Researcher: The target is a NIPSNAP domain-containing protein from Bacilli.

Target sequence: MEVRLTKYRIKEGKSKRVDEWMDMLNENMDKVLIILKNENLYVETMFREKSSDGEFLYWYAIKGREVEVELTEEETNNKNEIIKKHMEFWEECIVPEEQPVINTEVVMIPKNIQEKMN

Starting binder sequence: DEELDRARKEAMKRLDDIAEEYTAKVKARAKKNKESKLEMIKEITDFFSDRLEGATSPSGLKSTLFMAETFLERVEWSIPN

The predicted pose of the binder on its target:
């Protein structure tokens, strides 16, 4: 099971826009889940941290298996609209700098759970 | 001004090269949903190409390329081995 964690710095003054970004994803979860399936992701999680060093958004993902997805034209357009909004929020809110993928040391998933994810 | 225009053209070419590279990787690796993944590459590329055309500084061009590659790399990374 392959995972990835990436850390992004949130631009000064954009905390409320990140709130709106997260609301947009939550309000459109049906469409977001179609995107995840199409991208072969089992789980995608966003974490936010505020500290003395700044405000950060963490992007955690668990890679899945390829699954055939057939979408109507309407579903494709709706999915593409959400992807575009996601990119717009990212561009507005995230400091554009080298975004390190944080090293994965160990992934601990019980065998019975792994079998359900296959 | 003229230097910015040259940098923009170089960045646009770089974006096209990056998109072509990830297109080739998806074609080689994807077993399912290949057309949909290639469509996503095009959507990402078109979005950031528009941003490159509107950029007003060299740092804006670099930032846009970084963001574009972040999204493109994710399309390829998610494909199982």
């Amino acid at each position: 099971m392959e995972v990835r964690l990436t850390k992004y710095r949130i631009k000064e003054g954009k905390s409320k826009r990140v709130d709106e970004w997260m609301d947009m994803l939550n309000e459109n979860m049906d469409k977001v889940l179609i995107i995840l399936k199409n991208e072969n992701l089992y789980v995608e999680t966003m974490f936010r941290e505020k500290s003395s060093d700044g405000e950060f958004l963490y992007w955690y993902a668990i890679k899945g298996r390829e699954v055939e997805v057939e979408l109507t034209e309407e579903e494709t357009n709706n999915k593409n609209e959400i992807i575009k909004k996601h990119m717009e929020f990212w561009e507005e809110c995230i400091v554009p700098e080298e975004q390190p993928v944080i090293n994965t040391e160990v992934v601990m998933i019980p065998k019975n759970i792994q079998e359900k994810m296959n | 001004d003229e230097e910015l225009d040259r940098a923009r053209k170089e960045a646009m070419k770089r974006l096209d090269d990056i998109a072509e590279e990830y297109t080739a990787k998806v074609k080689a690796r994807a077993k399912k949903n290949k057309e949909s993944k290639l469509e996503m590459i095009k959507e990402i590329t078109d979005f950031f190409s528009d941003r490159l055309e509107g950029a007003t500084s060299p740092s804006g061009l670099k930032s846009t390329l970084f963001m574009a590659e972040t999204f493109l790399e994710r399309v390829e990374w998610s494909i199982p081995n």

Every structure and binding effect we discuss is a computed estimate, and only experiments could confirm it. The first substitution is K32→A, with the starting design as the baseline. What does K32 do there?

Modeller: K32 sits in the binder's loop between helices 1 and 2. Its backbone hydrogen-bonds to target E66, and the residue packs against target E66, V67 and E68. Alanine takes away the long, positively charged side chain.

The variant ranks higher than the starting design, a plain predicted gain, so K32→A is carried forward. A32 keeps the backbone hydrogen bond to E66 and the packing on all three target residues. Since the lysine side chain forms no salt bridge here, losing it probably costs little. The contacts don't fully explain why the change helps.

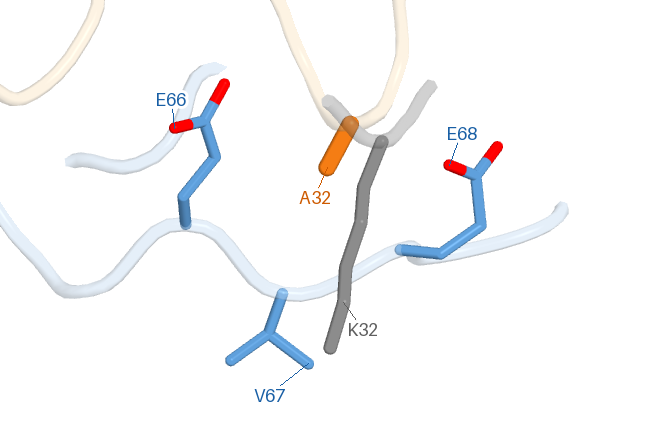
Close-up of K32→A, with the old side chain in gray, the new one in orange and target residues E66, V67 and E68 in blue. Only one of the repeated predictions is pictured each time, with dashes for its possible hydrogen bonds; only those that persist from model to model count as bonds in the text.

Researcher: On that new baseline, the next round pairs K37→I + P80→K. One loses a charge and the other gains one. What are the old residues touching?

Modeller: K37, on helix 2, hydrogen-bonds through its side chain to the backbone of target E39 and also to target N40. P80, near the binder's C-terminal end, packs on target N40 and E66.

The pair is predicted to destabilize the complex by a large margin, and the baseline stays as it is. I37 only grazes target N38, while K80 makes a backbone hydrogen bond to target K63. Nearby, S78 loses its hydrogen bond to the backbone of target E39, and I79 loses its backbone hydrogen bond to K63. One likely factor is that isoleucine's side chain cannot hydrogen-bond, which suits this polar stretch of the target poorly. The two substitutions come together, so neither can be blamed alone.

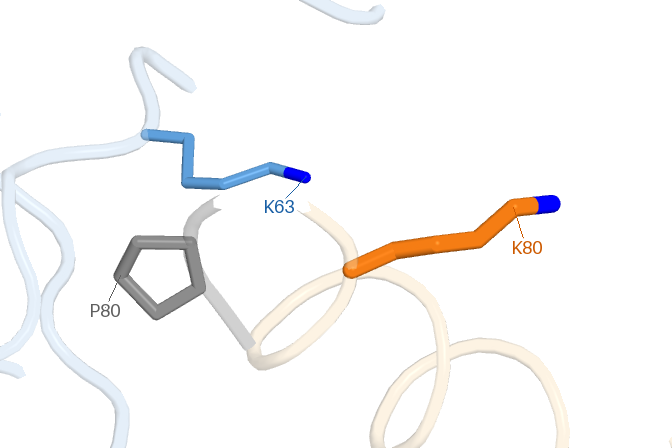
Close-up of P80→K beside target residue K63, with the old binder laid onto the new pose.

Researcher: Next is R74→K by itself. That keeps the positive charge. What is R74 doing?

Modeller: It lies on helix 3, where it forms a salt bridge with target E44 and packs against target W59.

Even with the charge kept, the substitution is expected to hurt badly, and it is not adopted. The model no longer settles on a dependable docked arrangement, so there are no new contacts to read. Lysine can also pair with an acid, so lost charge is not the explanation, and the prediction leaves the cause open.

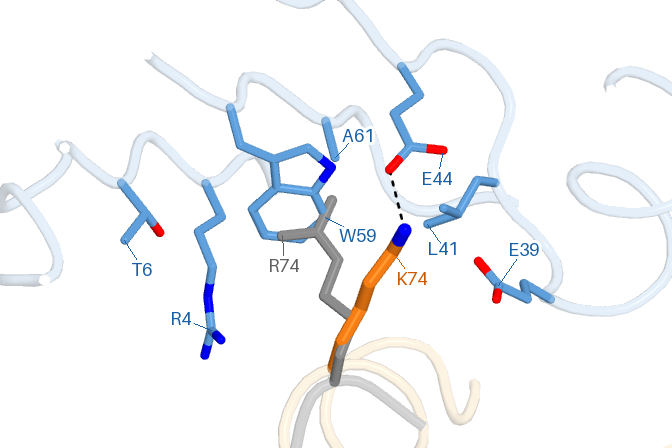
Close-up of R74→K near target residues E39, E44 and W59.

Researcher: Now R51→Q + E73→G, which removes two charged side chains. Which target residues do they face?

Modeller: R51, on helix 2, packs on target E91 and forms a salt bridge with it. E73, on helix 3, forms a salt bridge with target R4. So the baseline has a positive binder residue against a negative target residue at one site, and the reverse at the other.

This variant ranks far lower, and the baseline is unchanged. Again no trustworthy pose emerges. Neither glutamine nor glycine carries a charge, so losing both salt bridges is a plausible reason, but the round cannot say which loss matters more.

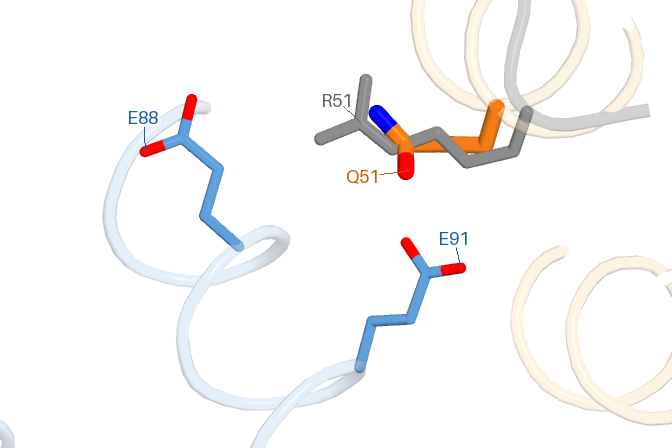
Close-up of R51→Q near target residues E88 and E91.

Researcher: The next round changes two neighbours on helix 3, F66→I + M67→N. What do the phenylalanine and methionine contribute?

Modeller: F66 packs on target P96, E97 and Q99. M67 packs on target W90, E91 and P96. The pair replaces an aromatic with a smaller aliphatic residue, and a hydrophobic residue with a polar one.

The predicted effect is positive, a plain improvement, and both substitutions join the baseline. I66 still packs on P96 and E97, and N67 still packs on P96 while gaining a hydrogen bond to target W90. Elsewhere, the binder's F48 now packs on target M87, though S63 loses its contact with P96. Asparagine's ability to hydrogen-bond may be part of the gain, but the round does not separate the two changes.

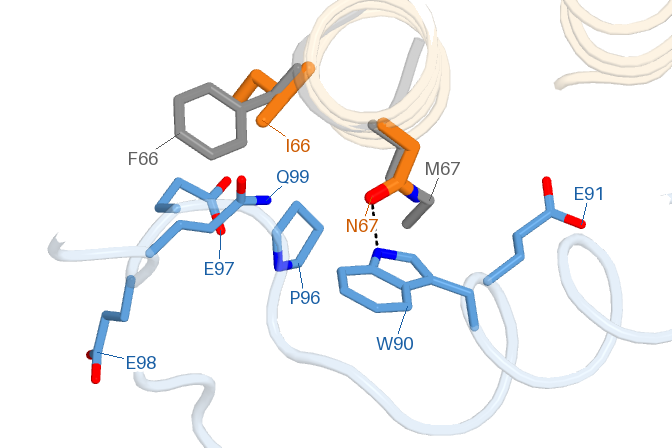
Close-up of F66→I + M67→N near target residues W90, E91, P96, E97 and Q99.

Researcher: With those in place, consider R74→K + W77→F. We have seen R74→K on an earlier baseline. What do the two residues touch now?

Modeller: R74 now packs on target W59, with no salt bridge listed. W77, near the end of helix 3, is a busy residue: it hydrogen-bonds to target E2, packs on V3, R4, A61 and K63, and makes a backbone hydrogen bond to K63.

Together the substitutions rank lower, a plain drop rather than a collapse, and the baseline holds. K74 forms salt bridges with target E39 and E44 and still packs on W59. F77 keeps the backbone bond to K63 and packs widely, on E2, V3, R4, L41, A61 and K63, but the hydrogen bond to E2 is gone. Phenylalanine's side chain has no polar group to replace it, which may outweigh the new salt bridges. N67 also loses its hydrogen bond to target W90.

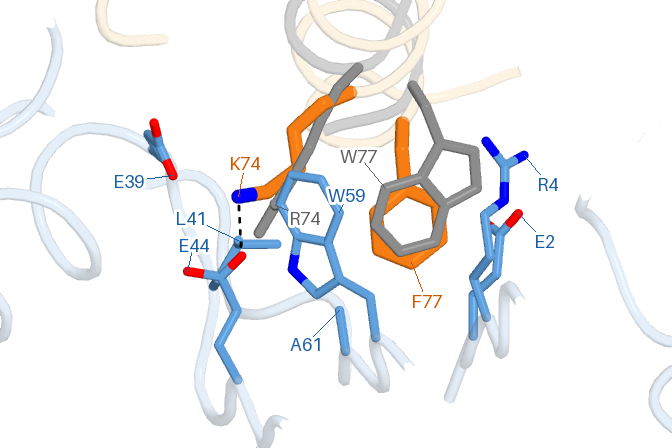
Close-up of W77→F + R74→K near target residues E2, R4, E39, E44 and W59.

Researcher: What about the same tryptophan change with a different partner, A28→K + W77→F?

Modeller: A28, on helix 1, has no steady contact with the target. W77 has the contacts just described, including the hydrogen bond to E2.

This one comes out level with the baseline, so it is not carried forward. K28 finds no steady target contact either. F77 packs on target E2, R4, L41, W59 and K63 and keeps its backbone hydrogen bond to K63, again without the side-chain bond to E2. The binder's S36 and S78 also lose hydrogen bonds, to target K79 and to the backbone of target E39. The aromatic packing that remains may make up for much of what is lost.

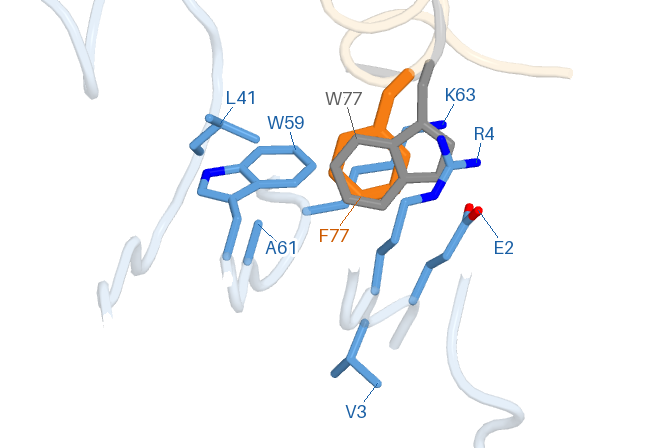
Close-up of W77→F near target residues E2, V3, R4, L41, W59 and K63.

Researcher: Then R51→Q + R74→K. Both sites have appeared before, but not together. What is at stake?

Modeller: On the current baseline, R51 has its salt bridge and packing with target E91, and R74 packs on target W59. Glutamine removes the first charge, while lysine keeps the second.

The pair is expected to hurt a great deal, and the baseline stays. The model finds no reliable arrangement, so any reason is tentative. The lost charge pairing with E91 may contribute, but the round does not show how much each substitution matters.

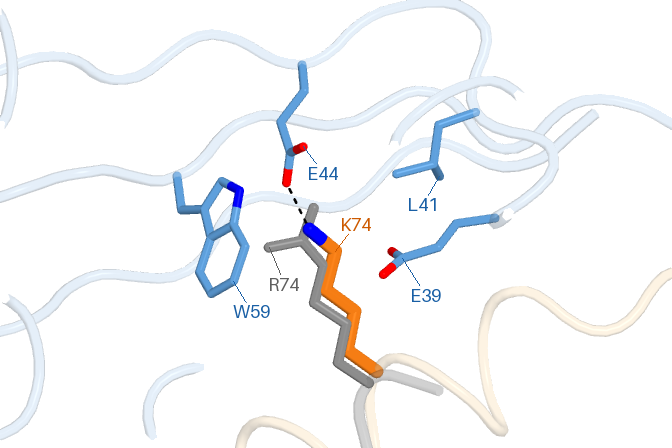
Close-up of R74→K near target residues E39, E44 and W59.

Researcher: Next, K13→A + W77→F. Does K13 reach the target?

Modeller: No, K13 is on helix 1 and has no steady target contact. W77 is the residue at the interface, with its hydrogen bond to E2 and its packing on V3, R4, A61 and K63.

The variant ranks far lower and is dropped. No credible pose is predicted, so the new contacts are unknown. The same W77→F holds level beside A28→K, and the contacts do not account for the difference.

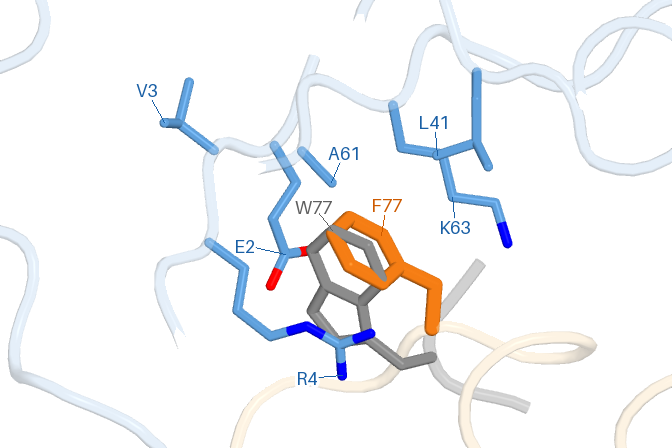
Close-up of W77→F near target residues E2, V3, R4, A61 and K63.

Researcher: Now A32→V + R74→K, which returns to the first loop position. What does A32 hold on to?

Modeller: A32 makes its backbone hydrogen bond to target E66 and packs on E66, V67 and E68. R74 packs on W59.

The predicted effect is neutral, so the baseline does not move. V32 packs on the same three target residues but loses the backbone bond to E66. K74 gives up the packing on W59 and hydrogen-bonds to target Y8 instead. W77 gains packing on E2 and L41, while N67 loses its bond to W90. These gains and losses may roughly cancel. Notably, R74→K is tolerated here, unlike in its earlier rounds.

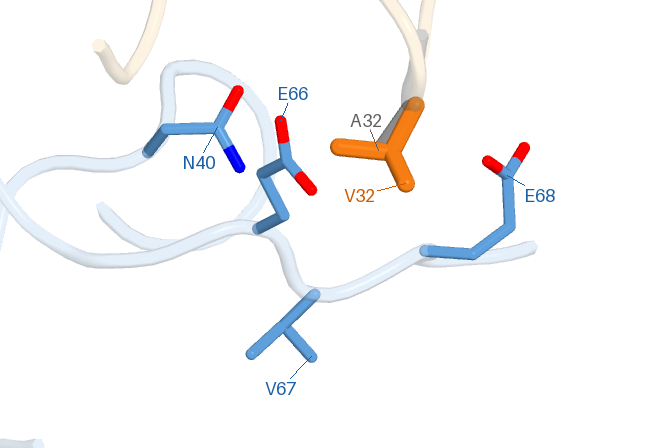
Close-up of A32→V near target residues N40, E66, V67 and E68.

Researcher: Let's isolate the tryptophan: W77→F alone. What would you watch?

Modeller: Mainly the side-chain hydrogen bond to target E2, since phenylalanine cannot make it. The packing on V3, R4, A61 and K63 could survive, as another aromatic ring takes its place.

By itself, the substitution is predicted to destabilize the complex strongly, and it is rejected. No dependable pose comes out. The missing bond to E2 is a reasonable suspect, but it is missing beside A28→K too, where the ranking holds level. The direction is unfavorable overall, while the size of the penalty is uncertain.

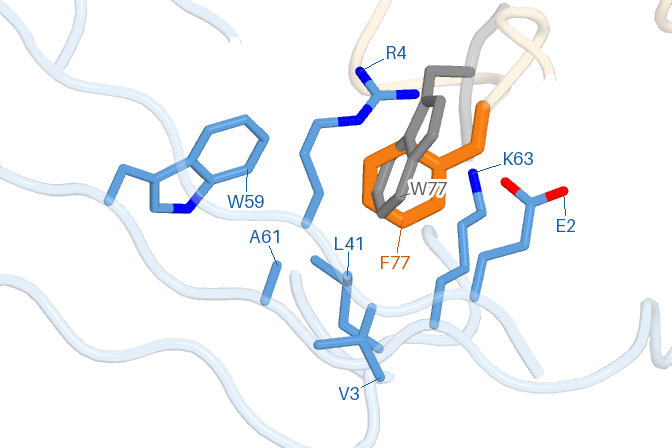
Close-up of W77→F as a single substitution, near target residues E2, V3, R4, A61 and K63.

Researcher: N33→A is next, another single change. How involved is N33?

Modeller: Very. It sits in the same loop as A32, and its side chain hydrogen-bonds to the backbone of target N38, V67 and V69, and to target N40. Its own backbone bonds to target E68, and it packs there too.

The variant ranks far lower, and the baseline stands. A33 has only a backbone hydrogen bond to target E66 and packing on that residue. A32 loses its backbone bond to E66, and S36 its bond to K79. The binder's own E39 gains a salt bridge with target K79 and a hydrogen bond to target N80, but that does not rescue the ranking. Alanine's side chain cannot hydrogen-bond, so the lost network is the likely reason.

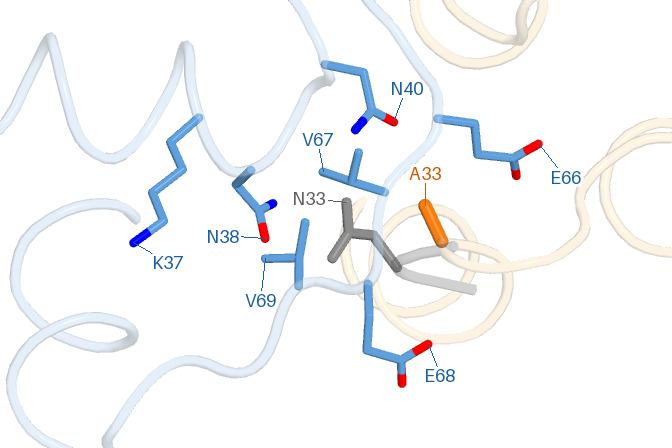
Close-up of N33→A near target residues N38, N40, E66, V67, E68 and V69.

Researcher: R51→Q comes back, this time as R51→Q + S63→G. What does S63 add?

Modeller: Little. S63, at the start of helix 3, makes only slight contact with target P96 and E97. R51 is the stronger contact, with its salt bridge to E91.

The result is on a par with the baseline, which therefore stays. Q51 still packs on E91 but has no charge to pair with it. G63 lightly meets E91 and P96. Around them, F47 and F48 now pack on E91 and T64 hydrogen-bonds to it, while T70 loses its contacts with target Q99. The new contacts at E91 may compensate for the missing salt bridge.

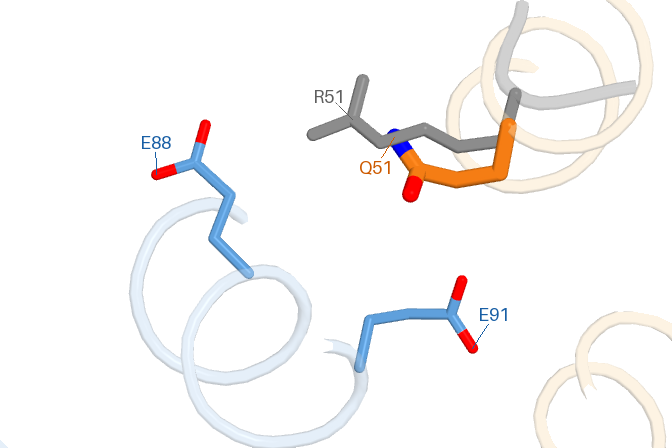
Close-up of R51→Q near target residues E88 and E91.

Researcher: Now T70→S + S78→W, one subtle change and one large one. What are the old contacts?

Modeller: T70, on helix 3, hydrogen-bonds to target Q99 and packs on it. S78, at the end of that helix, hydrogen-bonds to the backbone of target E39.

The pair is expected to hurt severely, and it goes no further. S70 keeps the bond to Q99 but not the packing. W78 packs on target E39 and K63 and makes a backbone hydrogen bond to K63, yet the bond to the backbone of E39 disappears. N33 also loses its bond to target N40. A bulky aromatic may fit poorly where a small polar residue sat, though the round does not isolate it.

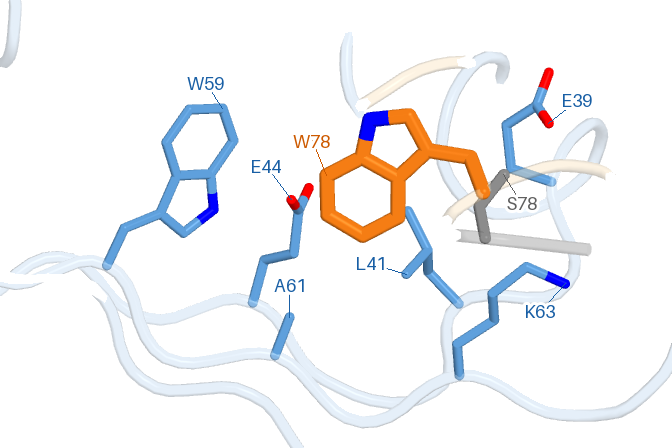
Close-up of S78→W near target residues E39, L41, W59 and K63.

Researcher: The next round touches two well-connected residues at once, N33→H + W77→Q. Both replacements are polar. What do they replace?

Modeller: N33 has its hydrogen bonds to the backbone of target N38, V67 and V69 and to N40. W77 has its bond to E2 and its broad packing. Histidine is larger than asparagine, and glutamine can hydrogen-bond but is not aromatic.

The predicted effect is strongly negative, and the baseline remains. With no settled pose, the new contacts cannot be read. Losing the aromatic ring at position 77 may matter, but the share due to N33→H is unknown.

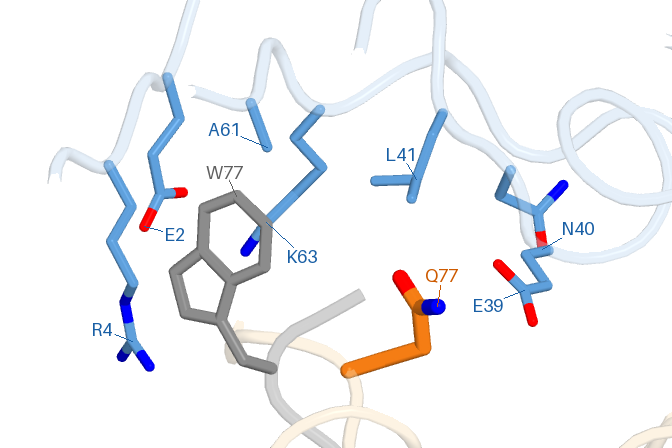
Close-up of W77→Q near target residues E2, R4, L41, A61 and K63, with the variant laid onto the earlier design's pose.

Researcher: Back to position 74, with R74→M on its own. This removes the charge but keeps a long side chain. What happens?

Modeller: In the baseline R74 packs on target W59, with the acidic target residues E39 and E44 in the neighbourhood.

Methionine ranks far below the baseline and is not kept. M74 packs on W59 and also on target W90, so the packing is not what fails. The losses are in the loop, where K31 and A32 both give up backbone hydrogen bonds to E66. Losing a positive charge near target acids may be part of the reason. Charge alone is not enough, though, since lysine also fares badly in most of its rounds.

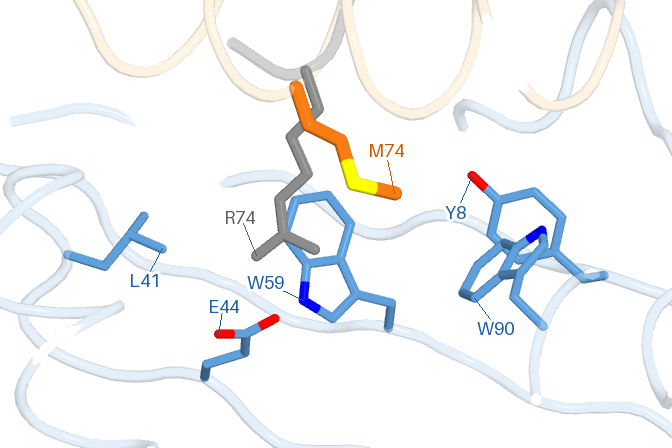
Close-up of R74→M near target residues E44, W59 and W90.

Researcher: I66→L + N67→Q revisits the neighbouring pair on helix 3. These are close relatives of the current residues. What changes?

Modeller: I66 packs on target P96 and E97. N67 hydrogen-bonds to target W90 and packs on P96.

Similar chemistry does not protect the variant: it is predicted to weaken the complex greatly, so I66 and N67 stay. L66 packs only on P96. Q67 packs on W90, E91 and P96 and hydrogen-bonds to the backbone of target I94, but no longer bonds to W90. F48 loses its packing on M87, and S36 its bond to K79. Glutamine's longer side chain may suit this spot less well, but the contacts do not explain so large a drop.

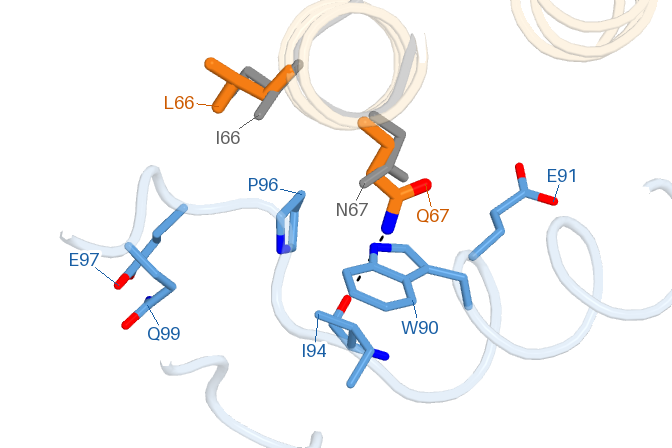
Close-up of N67→Q + I66→L near target residues W90, E91, I94, P96 and E97.

Researcher: And F47→N, on helix 2?

Modeller: F47 packs on target K84, M87 and E88. Asparagine is smaller and polar.

The variant ranks lower, a plain loss, and the baseline is kept. N47 packs only on M87. F48 gains packing on target E91, but N33 loses its bond to N40. The likely reason is the loss of a large hydrophobic surface against the target helix.

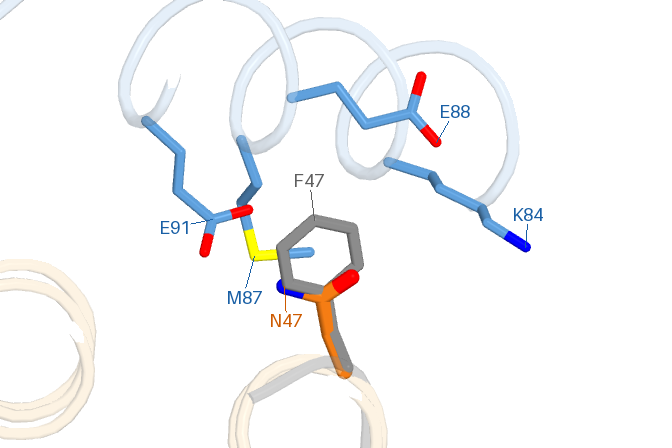
Close-up of F47→N near target residues K84, M87, E88 and E91.

Researcher: So which design is the overall best?

Modeller: The one carrying K32→A, F66→I and M67→N. It is predicted to rank far above the starting design, with a confident modelled interface.

Final binder sequence: DEELDRARKEAMKRLDDIAEEYTAKVKARAKANKESKLEMIKEITDFFSDRLEGATSPSGLKSTLINAETFLERVEWSIPN

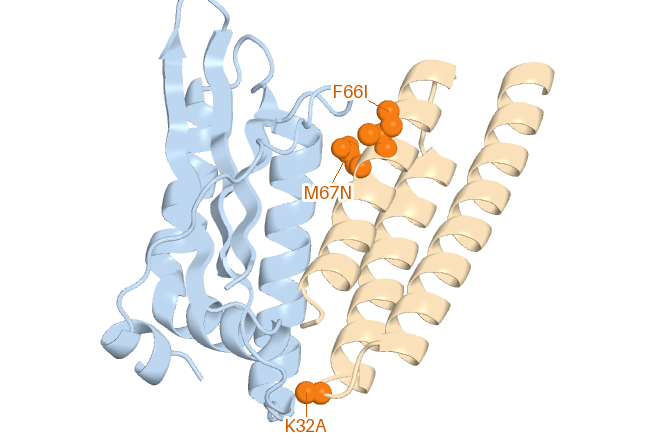
The whole final complex, with the target in pale blue, the binder in pale orange and the side chains that differ from the start as orange spheres.

Researcher: What does this target want from a binder, then?

Modeller: The predictions favor a polar loop, a hydrophobic patch and well-placed charges. In the loop, N33 should stay asparagine: its side chain bonds to the backbone of target N38, V67 and V69, and alanine alone is heavily penalized. Next to it, position 32 does well with a small alanine, and valine is level in the one round that includes it, alongside another change.

On helix 2, F47 calls for a large hydrophobic side chain against target K84, M87 and E88. R51 pairs with target E91, but glutamine there gives mixed results, so that charge looks useful rather than proven essential. K37 suits the polar N38–N40 stretch, though its only test is shared with P80→K.

On helix 3, position 77 favors tryptophan, which combines aromatic packing with a hydrogen bond to target E2. Phenylalanine ranges from level to far worse and never improves the ranking. Position 74 favors arginine: methionine fails alone, and lysine is level at best. Isoleucine at 66 with asparagine at 67 outranks both phenylalanine with methionine and leucine with glutamine, but those are verdicts on pairs, not on single residues. E73 faces target R4, and S78 the backbone of target E39. Keeping an acid at the first and a small polar residue at the second is sensible, though neither is tested alone.

What to avoid, on these predictions, is removing the side-chain hydrogen bonds at N33, shrinking F47, or taking the charge from R74. Nor is a conservative swap automatically safe, as lysine for arginine at 74 shows. Added contacts don't guarantee a gain either: M74 reaches an extra tryptophan and still ranks far lower.